# Designing a minibinder against ribosome-binding factor A

The target was bacterial ribosome-binding factor A: MGSYRLSKVRELIREEASLIIQNELKDPRIGFVTVTDVKLSSDLRYAQIFVSILEDKEKRKQTLEGLKSATPYIRKEIGKRIKLRYAPEIRITFDKSLESKTKLIKLLGSLH

The starting binder was: MKRAKILLIALHALEYLEFMARRAKNKKKARKFAKAFKKILKKVLKFAESNDEEIFHELYESVTSELKGVKNKRIKKLRKKAKKILKQ

Folding the sequences together gives this model.
């Protein structure tokens, strides 16, 4: 029962974070962002949102700065949309997994 | 670097197509997103078997043609990014 509620809340946060971050932020520093994962603490007080950024190094840095500035807004919107009494504290973290998969795929293709 | 960039665009497209398929309003939209996902994934896997120039161009063509058929603002941006890579 507890793990079901945790899993359900994490899923809702991922859906709403994805909508907000990918479609709704208007800061011009924010480039092309894809939400790849969400991790939620067992007490529902902390949510880590993992993002991949399809931009060059300079624009990626600007994007992370814009996302950091938007964090209070993202937290407020998530809490409102999923109707939590207290919105979890939000931390946005750069996720290298898609870039790592790209490197692996290239390596595998070159071996054959 | 064009190969790495097209691959990364394809991986971002796969993530978003999955997200859109899961939340699609009806089965017709869900099938459209899933069809694009499957076709692009097939070419990514083929590229992982061999990354020669012909297979790379098949991947590029798959990404650009499949994303063209999907009516979505983010998908249009991904397609535009892919086309820009080959113009450089």
């Amino acid at each position: 029962m507890g793990s079901y509620r945790l899993s359900k809340v994490r899923e809702l946060i991922r859906e709403e974070a994805s909508l907000i971050i990918q479609n709704e932020l208007k800061d011009p520093r924010i480039g092309f962002v894809t939400v790849t994962d969400v991790k939620l603490s067992s007490d529902l007080r902390y949510a880590q949102i993992f993002v991949s950024i399809l931009e060059d190094k300079e624009k990626r840095k600007q994007t992370l700065e814009g996302l950091k500035s938007a964090t209070p807004y993202i937290r407020k919107e998530i809490g409102k949309r999923i109707k939590l009494r207290y919105a979890p504290e939000i931390r946005i973290t750069f996720d290298k997994s898609l870039e790592s998969k790209t490197k692996l795929i290239k390596l595998l293709g070159s071996l054959h | 670097m064009k190969r790495a960039k097209i691959l990364l665009i394809a991986l971002h497209a796969l993530e978003y197509l999955e997200f859109m398929a899961r939340r699609a309003k009806n089965k017709k939209k869900a099938r459209k997103f899933a069809k694009a996902f499957k076709k692009i994934l097939k070419k990514v896997l083929k590229f992982a078997e061999s990354n020669d120039e012909e297979i790379f161009h098949e991947l590029y063509e798959s990404v650009t043609s499949e994303l063209k058929g999907v009516k979505n603002k983010r998908i249009k941006k991904l397609r535009k990014k892919a086309k820009k890579i080959l113009k450089q």

All structures and binding outcomes described here were computed, and none was measured.

## Helix 1 and its flanking helices

Trial 1 was H12->L. The binder's histidine, on helix 1, hydrogen-bonded to target T34 and S52 and lay against I53, L54 and L98. The variant ranked far worse than the starting design, which remained the incumbent. It could not be placed reliably on the target, probably because leucine could make neither hydrogen bond.

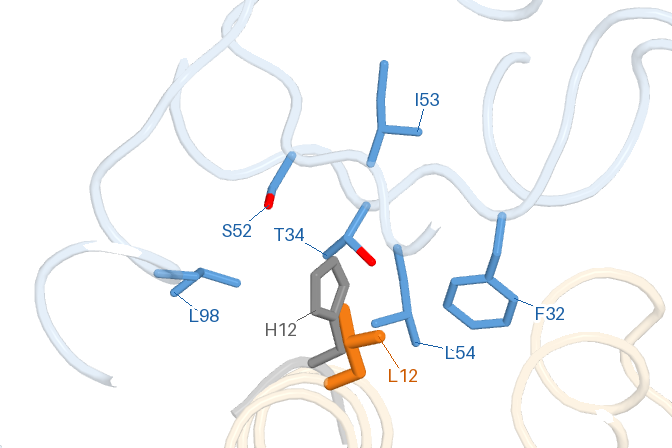
H12->L overlaid on the earlier pose, with the old side chain gray, the new one orange and target residues, including T34, S52 and L54, blue. Here and below, any dashes link polar atoms that lie close in one sampled model; the text follows the consensus of the predictions, so the two can differ.

Trial 2 combined E49->D + L78->I. Binder E49, on helix 2, only grazed target G109 and H112, while binder L78, on helix 4, rested on target F32. The pair was predicted to be strongly deleterious, and no dependable complex emerged. Branching closer to the backbone may have spoiled the fit against F32, but neither edit was tested alone.

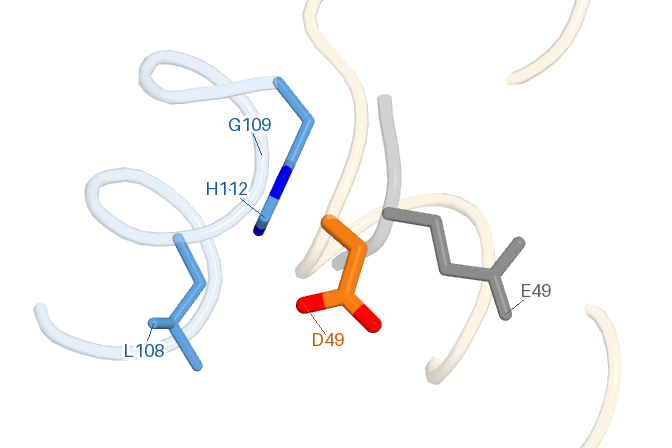
E49->D overlaid on the earlier pose, near target L108, G109 and H112.

Trial 3, R74->F, replaced a helix 4 arginine that touched target F32 and hydrogen-bonded to T34 and the backbone of Q22 and V33. The edit was predicted to be neutral and was not kept. Phenylalanine lay against target Q22, F32 and T34 without hydrogen bonds, suggesting that nonpolar contact could substitute for them.

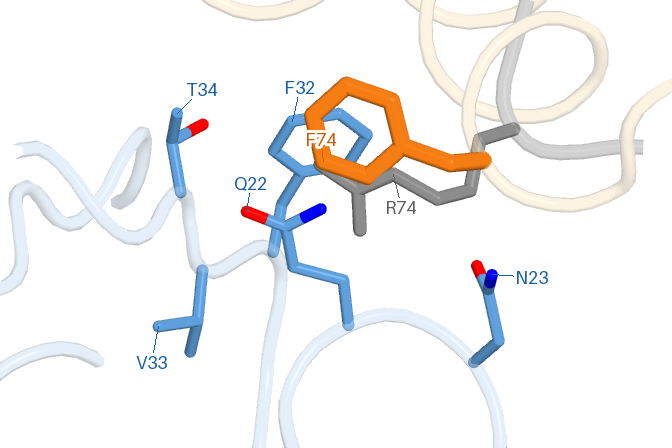
R74->F beside target Q22, F32, V33 and T34.

Trial 4 made L8->R on helix 1, where the leucine sat against target L54, L98 and E99. By the model, this variant was much less likely to bind. Its position was unresolved; presumably a long, charged side chain was poorly suited to lying beside two target leucines.

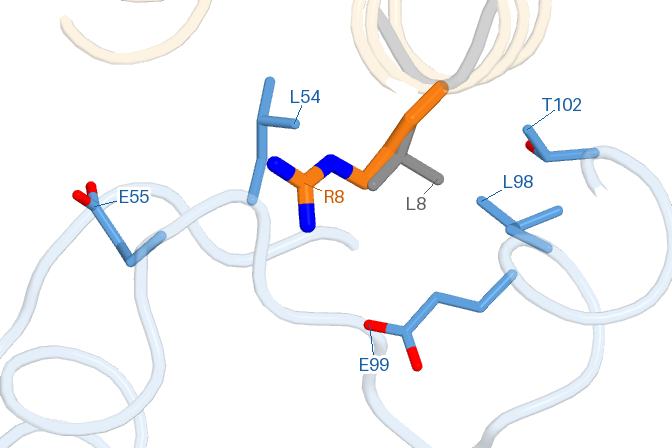
L8->R overlaid on the earlier pose, near target L54, L98 and E99.

Trial 5, I9->L, altered the neighboring binder residue, which touched target L54. It scored far below the incumbent and gave no trustworthy pose. Both side chains are hydrophobic and equal in size, so shape may have mattered, although the contacts did not explain so large a loss.

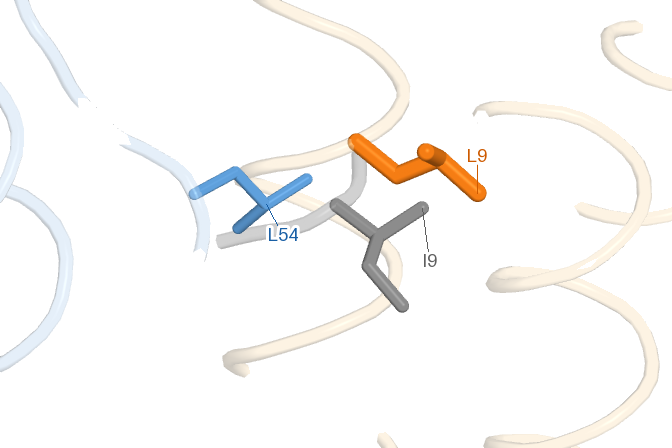
I9->L beside target L54.

Trial 6 tried R74->M, again removing the arginine's hydrogen bonds to target Q22, V33 and T34. The variant ranked about level with the incumbent, which stayed. Methionine touched target Q22 and F32, while binder Y16 gained contacts with target F32 and T34 and a hydrogen bond to the V33 backbone. As with phenylalanine, the arginine's polar contacts appeared dispensable.

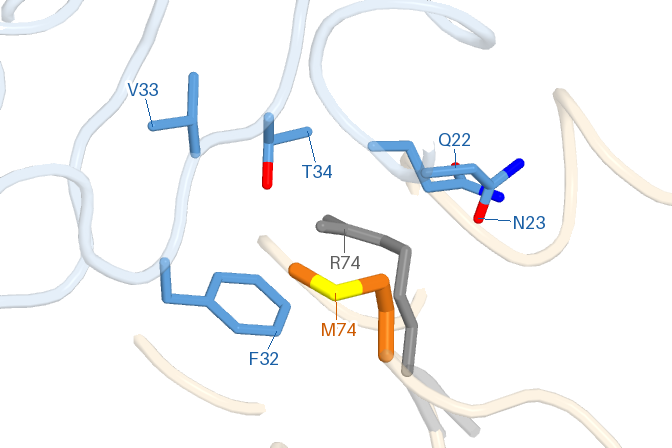
R74->M beside target Q22, F32, V33 and T34.

Trial 7 was A48->L, at a helix 2 alanine joined to target G109 by a hydrogen bond between backbones. Predicted affinity hardly changed, and the edit was dropped. The binder shifted, leaving the leucine just brushing target L104. Helix 1 gained a contact with target F32 and lost others with E99, K101 and I105, suggesting that the interface tolerated some rearrangement.

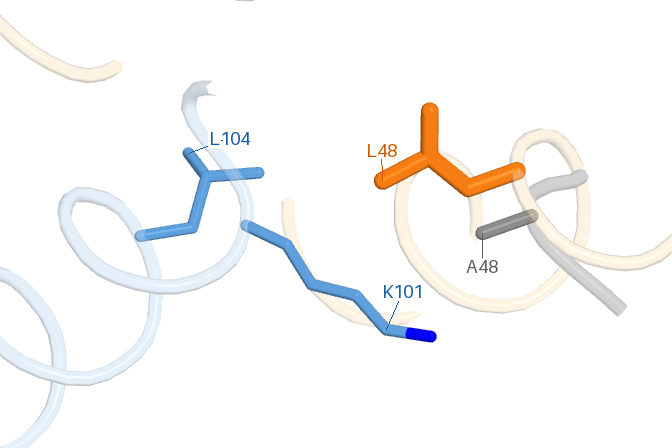
A48->L near target K101 and L104, with the old binder overlaid on the new pose.

## The middle of helix 1 and the target's strands

Trial 8 made E15->Q, at a binder glutamate lying against target T34 and L98. The variant ranked worse, and its placement was uncertain. Glutamine retains roughly the same shape, so removing the charge alone apparently offered no benefit.

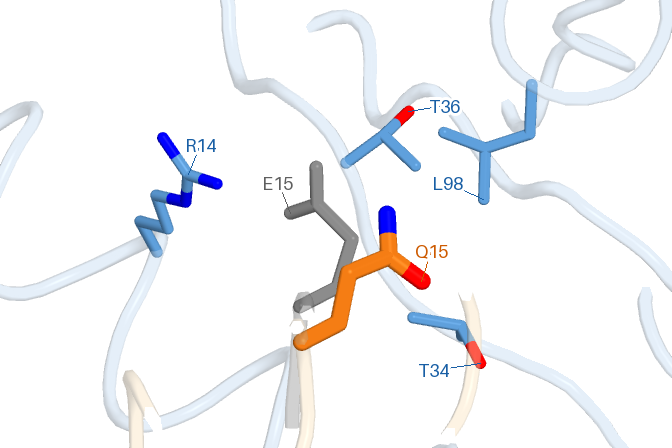
E15->Q overlaid on the earlier pose, near target R14, T34, T36 and L98.

Trial 9 joined H12->F + R74->M, replacing both binder residues that hydrogen-bonded to target T34; the histidine also bonded to target S52. Predicted affinity decreased sharply, with no reliable pose. Because R74->M alone had been neutral, the likely cause was H12->F. An aromatic ring without histidine's nitrogens seemed to fail much as leucine had.

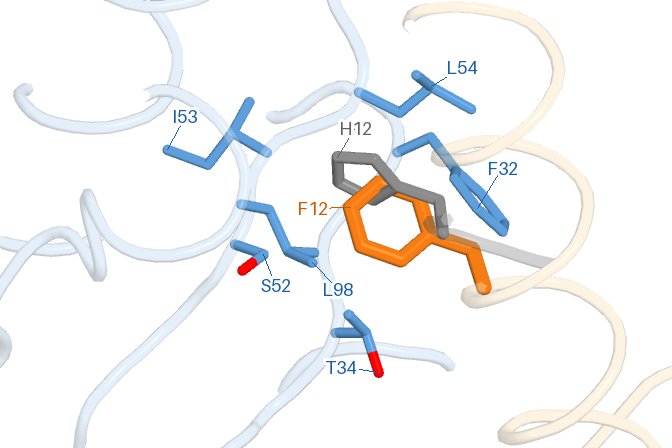
H12->F among target T34, S52, I53 and L54.

Trial 10, E15->Y, returned to the binder glutamate beside target T34 and L98. It scored far above the starting design and became the incumbent. Tyrosine kept both contacts and also reached target T36 and L107. The pose shifted: binder L7 and L11 met target E99, and binder E18 met target L107, while binder L7 left target T102 and I105, and binder L8 left target L98. Since glutamine had not helped, the gain probably came from the large ring bridging the target's strand and helix.

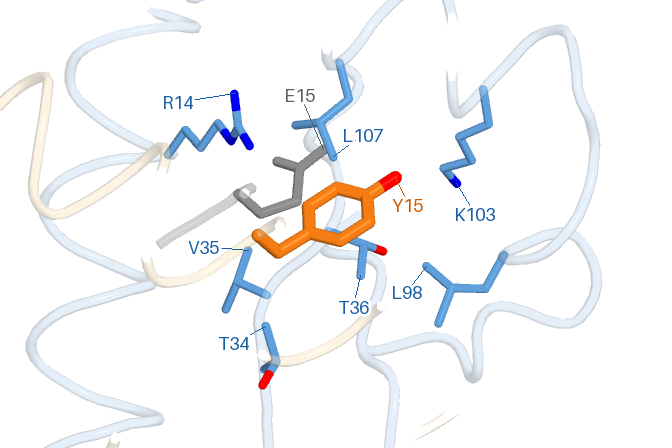
E15->Y among target T34, T36, L98 and L107.

Trial 11 added Y16->N, at a binder tyrosine that only skimmed target Q22 and N23. The edit was predicted to be strongly beneficial and was carried forward with Y15. Asparagine hydrogen-bonded to target T34. Elsewhere, binder K38 gained target L108, binder L7 lost target E99, and binder E18 and R22 lost target S110. A short polar side chain plausibly suited the threonine better than a bulky, loosely engaged ring.

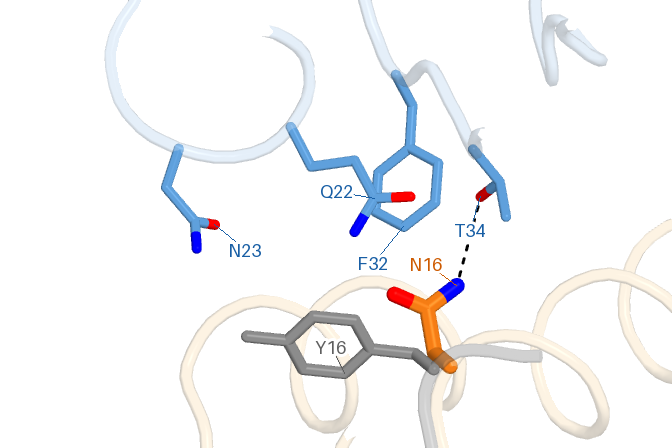
Y16->N near target Q22, N23, F32 and T34.

## Along the target's C-terminal helix

Trial 12 was A48->M, at an alanine that by then had no persistent contact with the target. The variant scored about the same as the incumbent and was set aside. Methionine reached target E99 and K101, binder E49 formed a salt bridge with that lysine, and binder L7 regained target E99. These contacts with flexible, charged side chains perhaps contributed little.

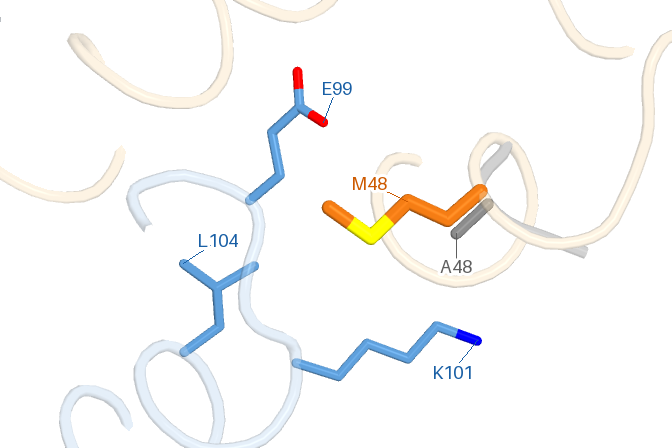
A48->M near target E99, K101 and L104.

Trial 13 paired L41->G + F47->A on helix 2. The leucine leaned on target L104 and L108, whereas the phenylalanine made no lasting target contact. By the model, the variant was more likely to bind, and it became the incumbent. Glycine scarcely reached L108, and alanine stayed off the interface. Binder L14 gained target L107 and L108, and binder L7 gained target E99, while binder L11, H12 and K38 lost target L104, F32 and L108, respectively. Removing bulk may have let the target's helix settle against binder L14, but neither edit could be credited separately.

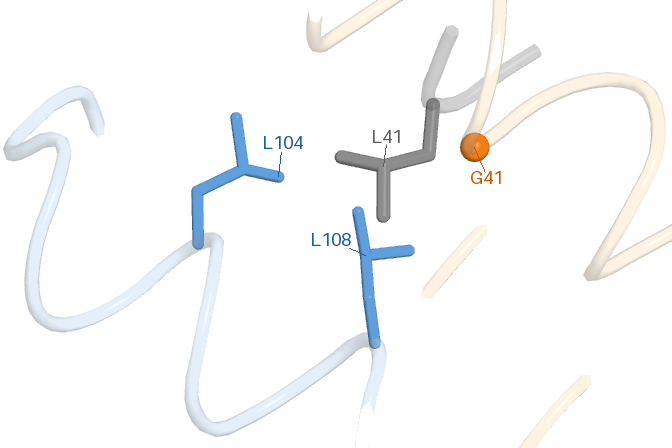
L41->G beside target L104 and L108.

Trial 14, L11->Y, changed a helix 1 leucine touching target L98 and E99. It was predicted to be neutral, so leucine stayed. Tyrosine kept those partners and added target L104, but binder L7 and I9 lost target E99 and L54, respectively, possibly cancelling the gain.

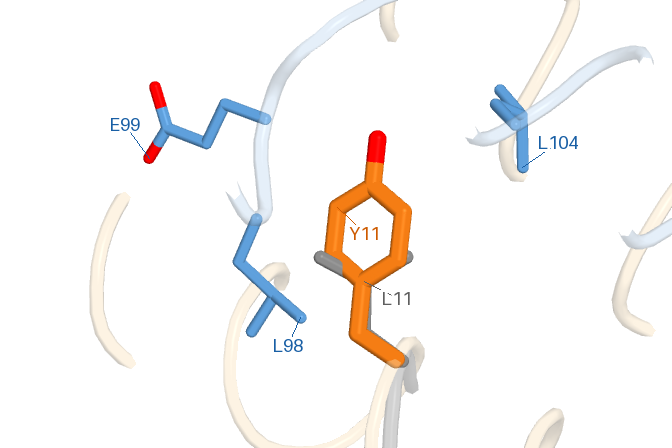
L11->Y near target L98, E99 and L104.

Trial 15 made V44->I, where the helix 2 valine met target L104. The ranking was essentially unchanged, and the incumbent stood. Isoleucine touched the same residue, so its extra carbon apparently found nothing new.

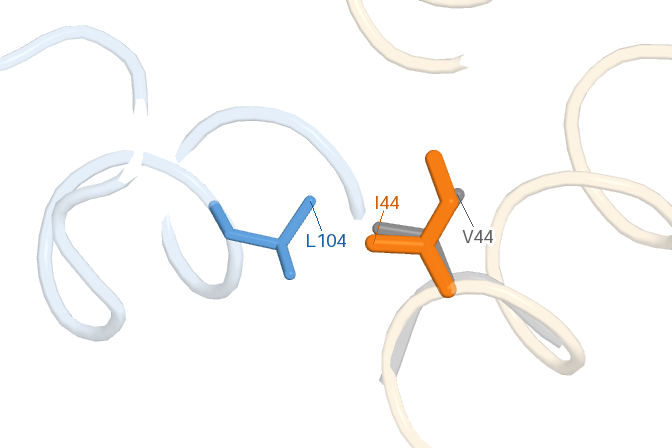
V44->I beside target L104.

Trial 16 combined Y15->L + E18->Y. The binder's tyrosine contacted target T34, T36, L98 and L107; its glutamate formed a salt bridge with target R14 and touched L107 and L111. The pair ranked far worse and was discarded. No convincing pose was found. Losing the bridging ring, the salt bridge or both could have been responsible.

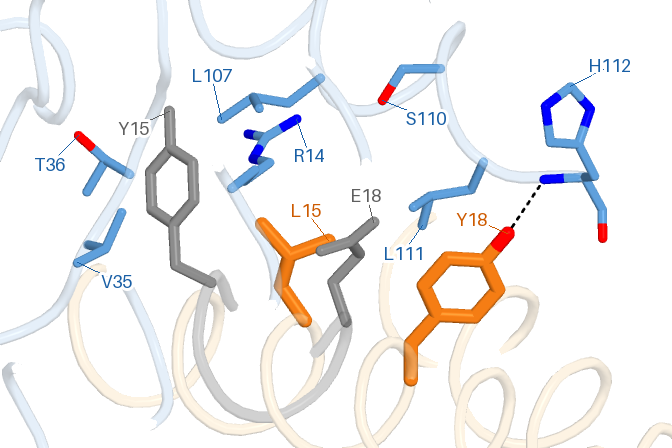
Y15->L + E18->Y near target R14, T36, L107 and L111.

## The whole interface

The best design came from trial 13, carried E15->Y + Y16->N + L41->G + F47->A, and ranked far better than the start, with a confidently predicted interface.

Its sequence was: MKRAKILLIALHALYNLEFMARRAKNKKKARKFAKAFKKIGKKVLKAAESNDEEIFHELYESVTSELKGVKNKRIKKLRKKAKKILKQ

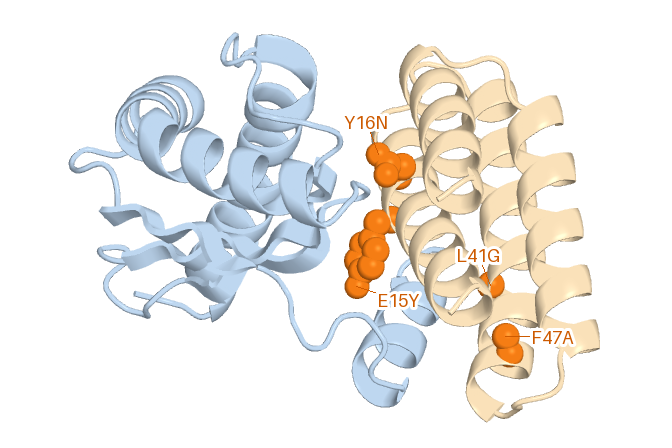
The final complex, with the target pale blue, the binder pale orange and side chains differing from the start as orange spheres.

The predictions favored a binder anchored by helix 1, with compact hydrogen-bonding side chains facing the target's strands: H12 toward target T34 and S52, and N16 toward target T34. They favored tyrosine at binder position 15, spanning the strand and target L107, and the aliphatic pair L8 and I9 against target L54. Smaller residues at binder positions 41 and 47 helped as a pair, while positions 11, 44, 48 and 74 tolerated the replacements tried without improving.

They disfavored nonpolar replacements for binder H12, arginine at 8, glutamine at 15 and even leucine at 9. Keeping binder E18, E49 and L78 also looked prudent, although each was changed only alongside another edit.